# Nanobody replacements against a Streptomyces PqqD family protein

Target, a PqqD family protein from Streptomyces (possibly one domain of a longer protein): MSGTQQNVHTSVPTRRLDARVRNVRGQMMVAGPTQAFELSETAAFIWKQIDGSNTVAQIGRLLASEYEVDEQTAVEDTAEVIAELAASSVITLA

Starting binder, a nanobody of 123 residues: QVQLQESGGGLVQAGGSLRLSCTASGRTYRILAVGWFRQAPGKEREFVATVIWDGGRTDYADSVKGRFTISRDNAKNTVYLQMNSLKPEDTAVYYCAANISVSGIGPDAFKYWGQGTQVTVSS

Structure prediction before any mutation:
Amino acid sequence: MSGTQQNVHTSVPTRRLDARVRNVRGQMMVAGPTQAFELSETAAFIWKQIDGSNTVAQIGRLLASEYEVDEQTAVEDTAEVIAELAASSVITLA
Amino acid sequence: QVQLQESGGGLVQAGGSLRLSCTASGRTYRILAVGWFRQAPGKEREFVATVIWDGGRTDYADSVKGRFTISRDNAKNTVYLQMNSLKPEDTAVYYCAANISVSGIGPDAFKYWGQGTQVTVSS
């Protein structure tokens, strides 16, 4: 484990104001500045918990409960999804 | 950590049919999409078909549209590729691949791969 992962887990993601969300045939789509992309059901669940208040770790614990996955795994997976969303310029981390 | 296992390859005469299977295990709750890709000797790997894991939306390469059908059996964590009207140019190793990335659907987004299954179409 690295201190970088620890710092990410306490970060609070926020959706960017210019990110657009729509549902197409039951699939959540998020549009960033360069492209739109589909979210898996778990990525969509995570996106819904990004409210500018929840930490990455808090979102991971919600994922663990929803999908009956151990907490450490869910927090790590949440951090990976959030890192990809940040790389796609649809969220920011504080 | 998604593991994929292909099956169903073999030798078939031109005009025949074959059904490939891909069974996923591990962190399957992370999967956005599963795709089939193929590689003939001396050629680049090419896209064949994809299906969105949860929504079922499909896409196909132009060369297989109307002949191949990708589908998913939710209860079995299995994706199928039904290949009809097979031609000698369909001969290749067929790979199943999974995309767990948030962004992108292209070949680079597919990070988990099976070992491949040989399909040989005789003339």

## The site and the starting interface

All the structures and binding outcomes here are computed; none has been measured. Residues are numbered sequentially along each chain as shown, not by an antibody numbering scheme.

The starting nanobody is modelled across a target strand that includes Phe37 and Glu38, and helices that carry many acidic residues. In CDR1, binder Arg27 and Arg30 form salt bridges with target Asp77, and Arg30 also reaches Glu80. Between them, binder Tyr29 contacts target Thr42, Leu63, Tyr67, Val69 and Asp77, with hydrogen bonds to Thr42 (from its backbone) and Asp77. Binder Leu32 lies against target Glu38 and Ser40.

In CDR2, binder Arg57 pairs with target Glu38 but sits near Arg25, a like charge, while binder Asp54 sits near the like-charged Glu41. In CDR3, binder Val102 rests on target Phe37, Val81, Glu84 and Leu85, and binder Ser103 touches Phe37.

## I31R, I52V, G55I and R57K

The first trial combines one CDR1 replacement, I31R, with three in CDR2: I52V, G55I and R57K. The set is predicted to bind much worse than the starting design, which remains the best design so far. Before the change, Ile31, Ile52 and Gly55 make only slight contact with the target, while Arg57 pairs with Glu38. Afterwards the model finds no dependable placement for the binder. Bulk added at Gly55 may contribute, but the four effects cannot be separated.

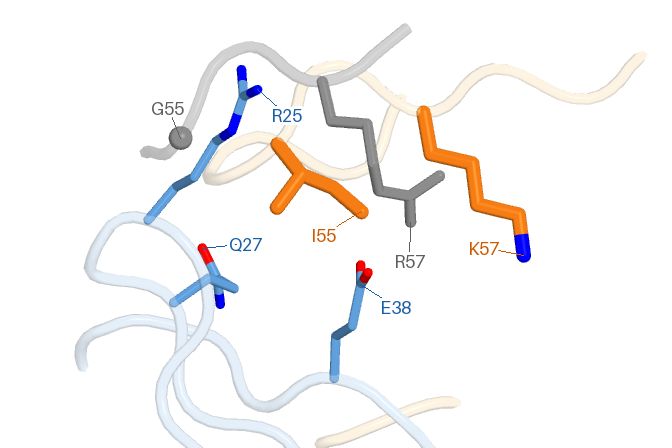
Replacements G55I and R57K near target residues Arg25, Gln27 and Glu38, with the old side chains gray, the new ones orange and the target's residues blue. Dashes in these pictures mark polar contacts in a single prediction; the discussion ignores those that don't recur across predictions.

## S103R

This trial makes a single CDR3 replacement, S103R, and scores below the best design so far, which is kept. Binder Ser103 touches target Phe37; Arg103 instead lies against target Ser88, and binder Arg27 loses its packing against Asp77. A likely reason is that the new positive charge finds no acidic partner in this pose.

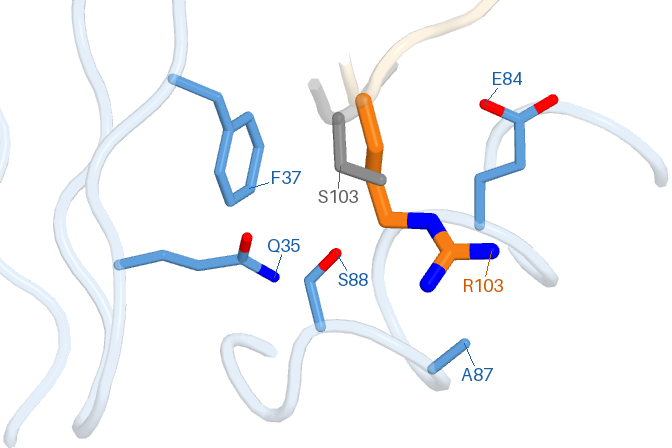
Replacement S103R near target residues Gln35, Phe37, Glu84, Ala87 and Ser88.

## L32Q

Replacing CDR1 Leu32 with glutamine, L32Q, is predicted to weaken binding greatly, so the starting design still stands. Leu32 packs against target Glu38 and Ser40, whereas Gln32 keeps only Ser40. Binder Val102 also loses its contact with Phe37. The polar side chain probably gives up greasy contact that leucine supplies.

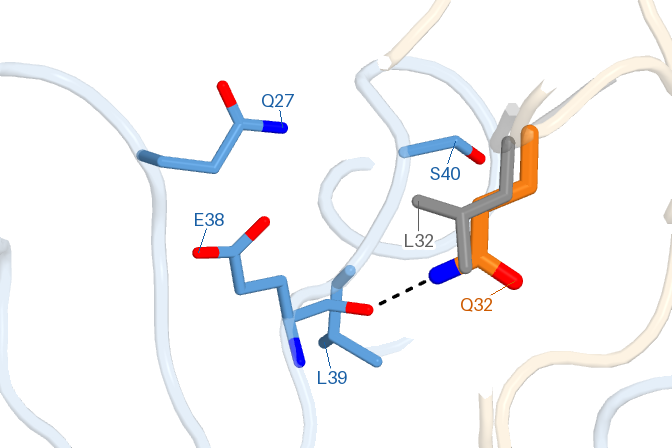
Replacement L32Q near target residues Gln27, Glu38, Leu39 and Ser40.

## G55T, N99D and S103R

Here S103R returns together with G55T in CDR2 and N99D in CDR3. Predicted affinity is higher, and this triple variant becomes the best design so far. Arg103 now forms a salt bridge with target Glu38 as well as a backbone-to-backbone hydrogen bond. Thr55 lightly touches Arg25, Gly26 and Gln27, while residue 99 has no steady target contact before or after. Elsewhere, binder Leu32 gains Leu39, and Ile105 gains Met29 and a backbone pairing with Ala36.

Arginine's charge suits Glu38, which may explain part of the gain. S103R alone did not reach that partner, however, and neither companion is tested by itself.

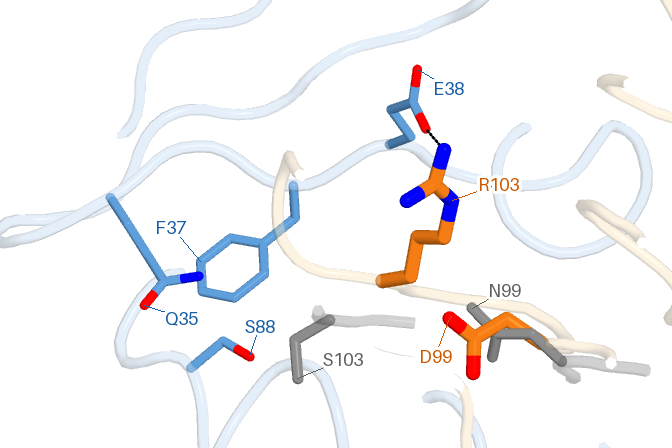
Replacements S103R and N99D near target residues Gln35, Phe37, Glu38 and Ser88.

## R30S, V102A, G104S and I105T

One CDR1 replacement, R30S, joins three in CDR3: V102A, G104S and I105T. Predicted affinity is far lower, and the triple variant is retained. Arg30 had salt bridges to target Asp77 and Glu80, Val102 packed on Phe37, Leu39 and Leu85, and Ile105 lay along Met29, Ala36 and Glu38; Gly104 made only light contact. No reliable pose remains. Losing a positive charge and greasy surface together plausibly hurts, though the shares are unknown.

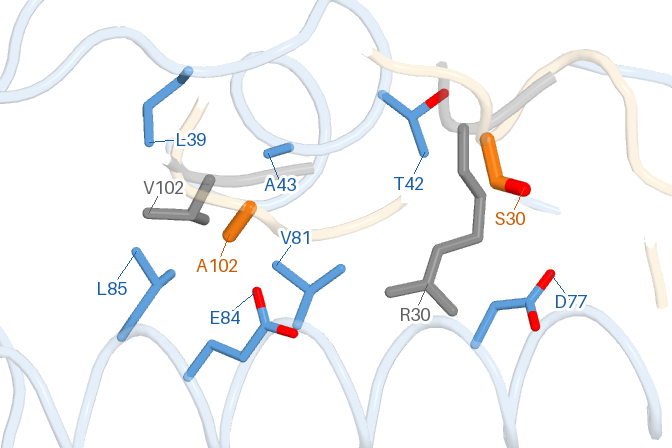
Replacements V102A and R30S near target residues Leu39, Thr42, Ala43, Asp77, Val81, Glu84 and Leu85.

## I31V, L32M and T55D

This trial pairs two CDR1 replacements, I31V and L32M, with T55D in CDR2. It scores far below the best design so far, which does not change. Asp55 gains a hydrogen bond to target Gln27, but Met32 loses Leu39 and Val31 loses its faint touch on Ser40. Three other links also vanish: binder Gln1 to Glu80, Ser101 to Ser40, and the Arg103 salt bridge to Glu38. One new hydrogen bond apparently does not offset these losses, and no single replacement can be blamed.

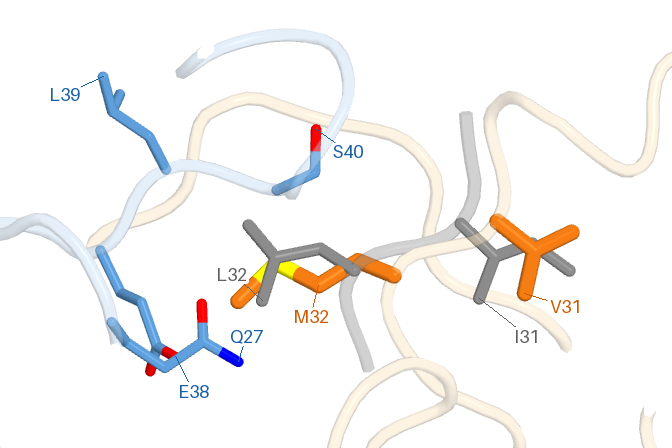
Replacements L32M and I31V near target residues Gln27, Glu38, Leu39 and Ser40.

## Y29W

With Y29W alone, the design is predicted to bind much worse, and the triple variant stays in place. Tyr29 is the most connected CDR1 residue, touching target Thr42, Leu63, Tyr67, Val69 and Asp77. With Trp29 the model no longer gives a trustworthy pose. Tryptophan keeps the aromatic character, so its larger size or the loss of tyrosine's hydroxyl is the likelier problem.

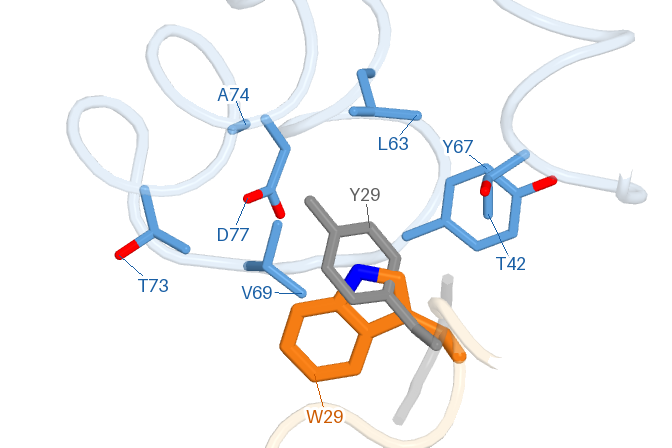
Replacement Y29W near target residues Thr42, Leu63, Tyr67, Val69, Thr73, Ala74 and Asp77.

## I52E, T55S and R103Q

Two CDR2 replacements, I52E and T55S, are combined with R103Q in CDR3. The combination is predicted to weaken binding severely and is not adopted. Ile52 and Thr55 make light contacts around target Gln27, while Arg103 holds Glu38 through its salt bridge. The new pose is unreliable. Uncharged glutamine cannot replace that salt bridge, which may be one cause among the three changes.

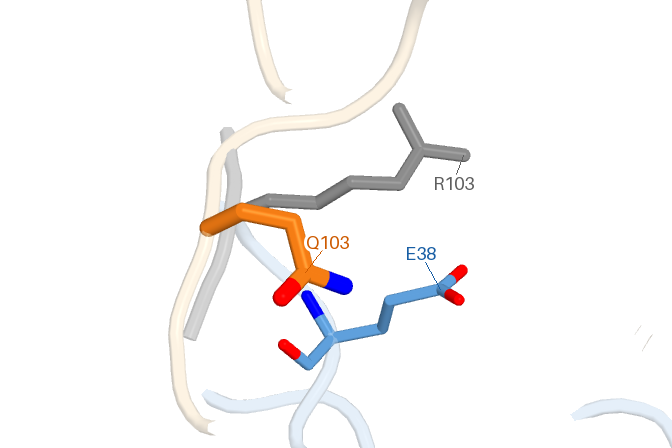
Replacement R103Q near target residue Glu38.

## Y29V, D54N and S101H

The replacements are Y29V in CDR1, D54N in CDR2 and S101H in CDR3. Together they score far below the best design so far, which is kept. The binder settles in a different pose: Val29 has no steady contact, Asn54 bonds to the backbone of target Glu68 instead of Glu41, and His101 meets Asp77 rather than Ser40. Valine lacks tyrosine's ring and hydroxyl, a plausible source of loss, but the three effects remain mixed.

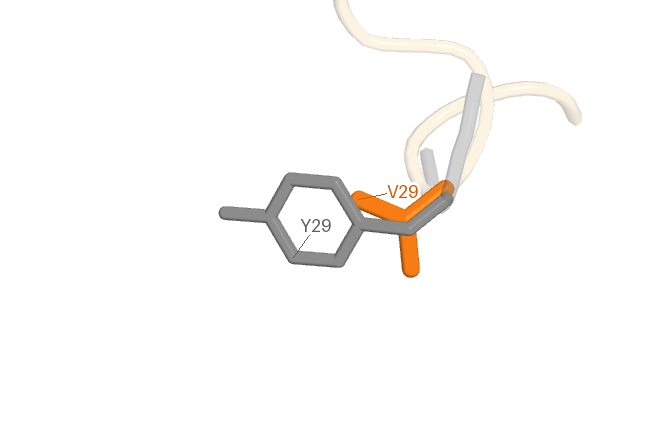
Replacement Y29V, with the old binder laid onto the new pose and no target residue close enough to be drawn.

## R30Y, I105V and K111Q

This trial places R30Y in CDR1 and both I105V and K111Q in CDR3. The result is predicted to bind much worse, leaving the triple variant as the best design so far. Arg30 pairs with target Asp77 and Glu80, Lys111 pairs with Glu84, and Ile105 packs along the strand. None of this survives in a dependable pose. Two positive charges facing acidic residues are gone, which probably matters more than trimming isoleucine to valine.

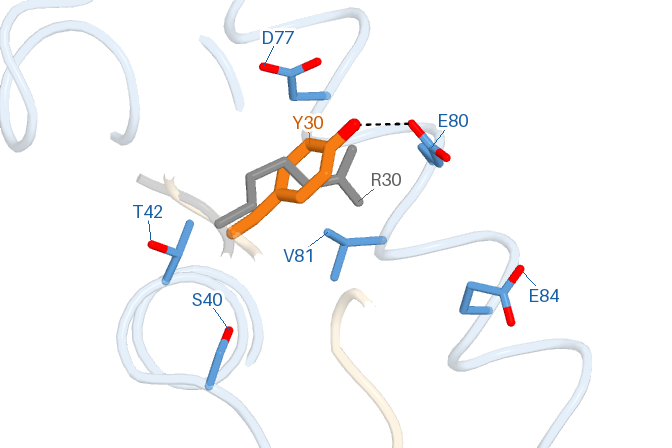
Replacement R30Y near target residues Ser40, Thr42, Asp77, Glu80, Val81 and Glu84.

## L32F

L32F, made alone, has lower predicted affinity, and the best design so far is unchanged. Phe32 still packs on target Glu38 and Ser40 but loses Leu39. Binder Val102 gains a backbone hydrogen bond to Glu84, yet Ser101 loses Ser40, Arg103 loses its salt bridge to Glu38, and Ile105 loses Met29. The larger ring may disturb neighbouring contacts.

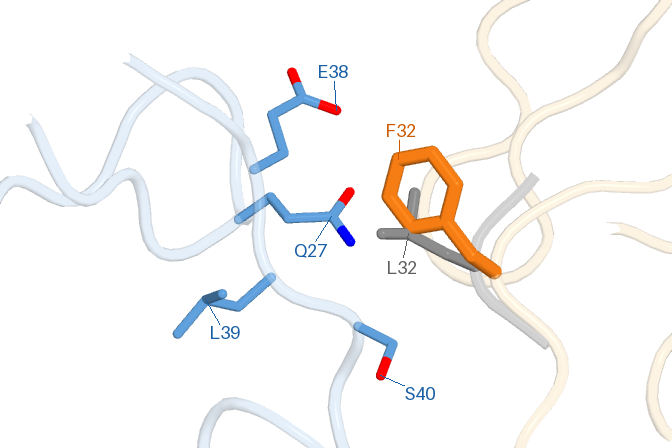
Replacement L32F near target residues Gln27, Glu38, Leu39 and Ser40.

## S101H

Tested by itself, S101H is predicted to weaken binding greatly, so serine stays. Ser101 shares a backbone-to-backbone hydrogen bond with target Ser40; His101 loses it and only grazes Glu84. Contacts from Gln1 to Glu80 and from Leu32 to Leu39 disappear too. Histidine's greater bulk is a reasonable suspect.

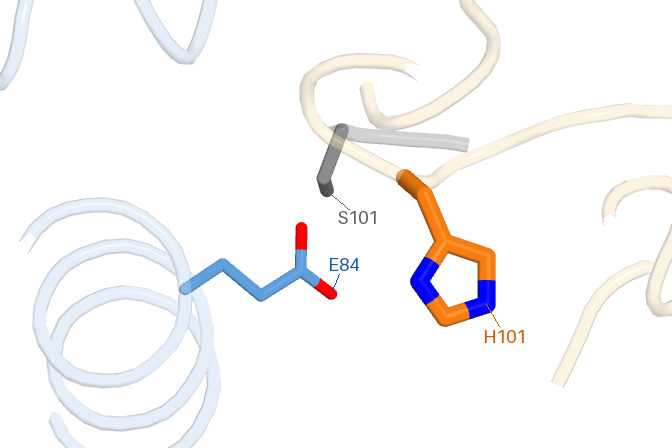
Replacement S101H near target residue Glu84, with the old binder laid onto the new pose.

## R27N, G104F and I105Q

R27N in CDR1 is combined with G104F and I105Q in CDR3. Predicted affinity falls far below that of the best design so far, which remains. Arg27 had salt bridges to target Glu76 and Asp77, but Asn27 only grazes Thr73 and Asp77. Phe104 and Gln105 hold no steady contact, and Leu32 loses both Glu38 and Leu39. Arg103 does gain Phe37. Asparagine has no charge to pair with the acids, a likely part of a shared failure.

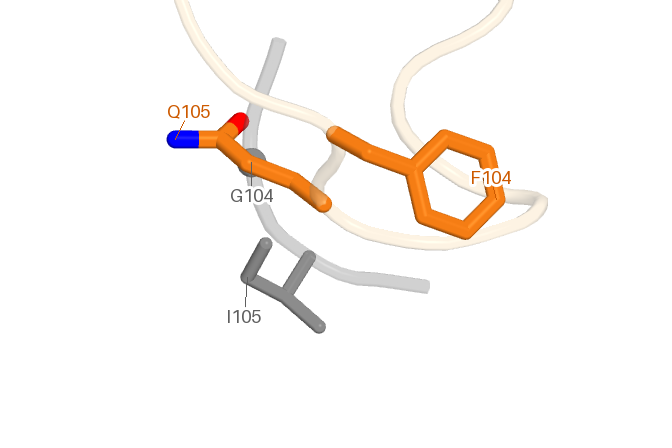
Replacements I105Q and G104F, with the old binder laid onto the new pose and no target residue close enough to be drawn.

## P107T

The single CDR3 replacement P107T is predicted to strengthen binding and joins the best design so far. Pro107 has no steady target contact, and Thr107 gains only a light touch on target Gln35. That small change does not fully explain the improvement.

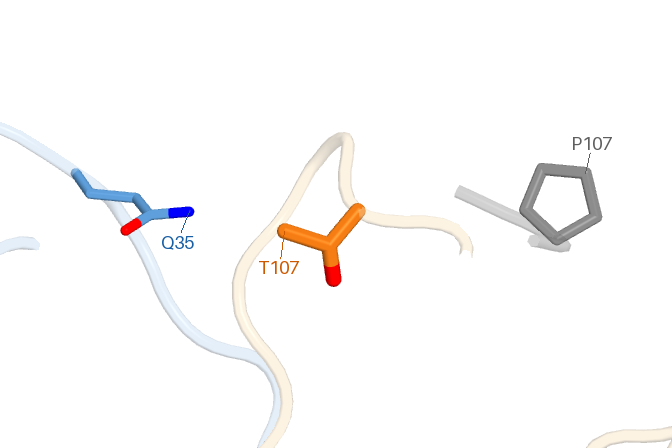
Replacement P107T near target residue Gln35, with the old binder laid onto the new pose.

## S101T

S101T, again a lone replacement, scores far below the best design so far and is left out. Thr101 keeps the backbone pairing with target Ser40, adds another backbone hydrogen bond there and packs on Val81. The only listed loss is Leu32's contact with Leu39. These contacts do not account for so large a drop.

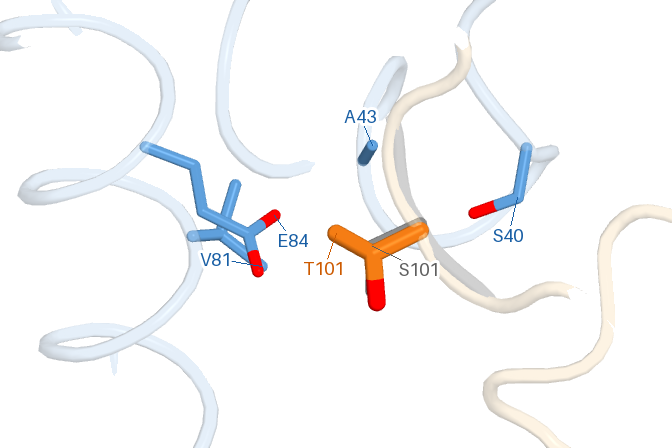
Replacement S101T near target residues Ser40, Ala43, Val81 and Glu84.

## D54S, R57S, G104D and A109S

Two CDR2 replacements, D54S and R57S, accompany G104D and A109S in CDR3. The four together are predicted to bind better and are adopted. Asp54 had a hydrogen bond to the backbone of target Glu41 but also sat near its like charge; Ser54 makes only light contact. Arg57 was close to Arg25, and Ser57 has no steady contact. Asp104 gains a hydrogen bond to Gln35 and packs on Phe37, while residue 109 stays clear of the target. Nearby, Ile52 and Thr55 now pack on Gln27, and Val102 gains Leu85. Relief of two like-charge approaches may help, but the contributions are not isolated.

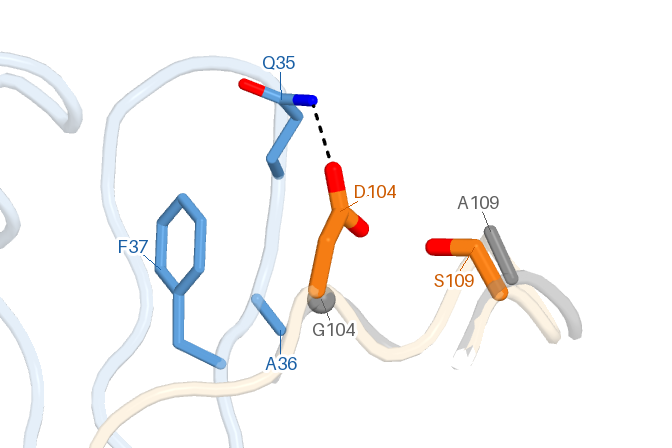
Replacements G104D and A109S near target residues Gln35, Ala36 and Phe37.

## The final design

This last variant is the overall best, with predicted affinity far higher than the starting design's. It carries D54S, G55T, R57S, N99D, S103R, G104D, P107T and A109S, and its modelled interface is confident.

Final binder: QVQLQESGGGLVQAGGSLRLSCTASGRTYRILAVGWFRQAPGKEREFVATVIWSTGSTDYADSVKGRFTISRDNAKNTVYLQMNSLKPEDTAVYYCAADISVRDIGTDSFKYWGQGTQVTVSS

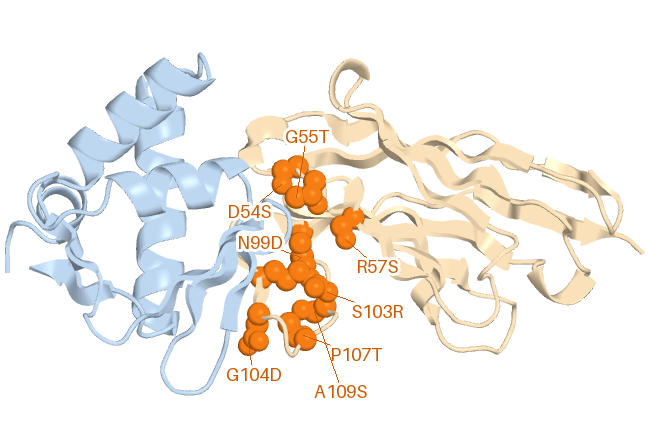
The whole final complex, with the target pale blue, the binder pale orange and the side chains that differ from the start shown as orange spheres.

## What this target wants from a binder

The predictions favor positive charge opposite the target's acidic helices. Arg27 and Arg30 face Asp77, with Glu80 also within Arg30's reach, and Lys111 faces Glu84. Uncharged replacements at these positions all score far lower, though always alongside other changes. Arg103 suits Glu38 when the pose lets them meet; S103R alone shows that the charge is not enough by itself.

Tyrosine at 29 and leucine at 32 have the clearest support. Tryptophan at 29, and glutamine or phenylalanine at 32, each lose predicted affinity as single replacements. Serine at 101 is similarly favored over histidine and threonine. Greasy Val102 and Ile105 line the strand and nearby helix, but their replacements are tested only in groups.

At the edges, the predictions favor Thr55 near Gln27, Asp104 beside Gln35, and Thr107, the only one of these gains seen in isolation. It seems wise to avoid negative charge near Glu41 and positive charge near Arg25 unless a strong partner compensates, a tentative lesson because those changes came together.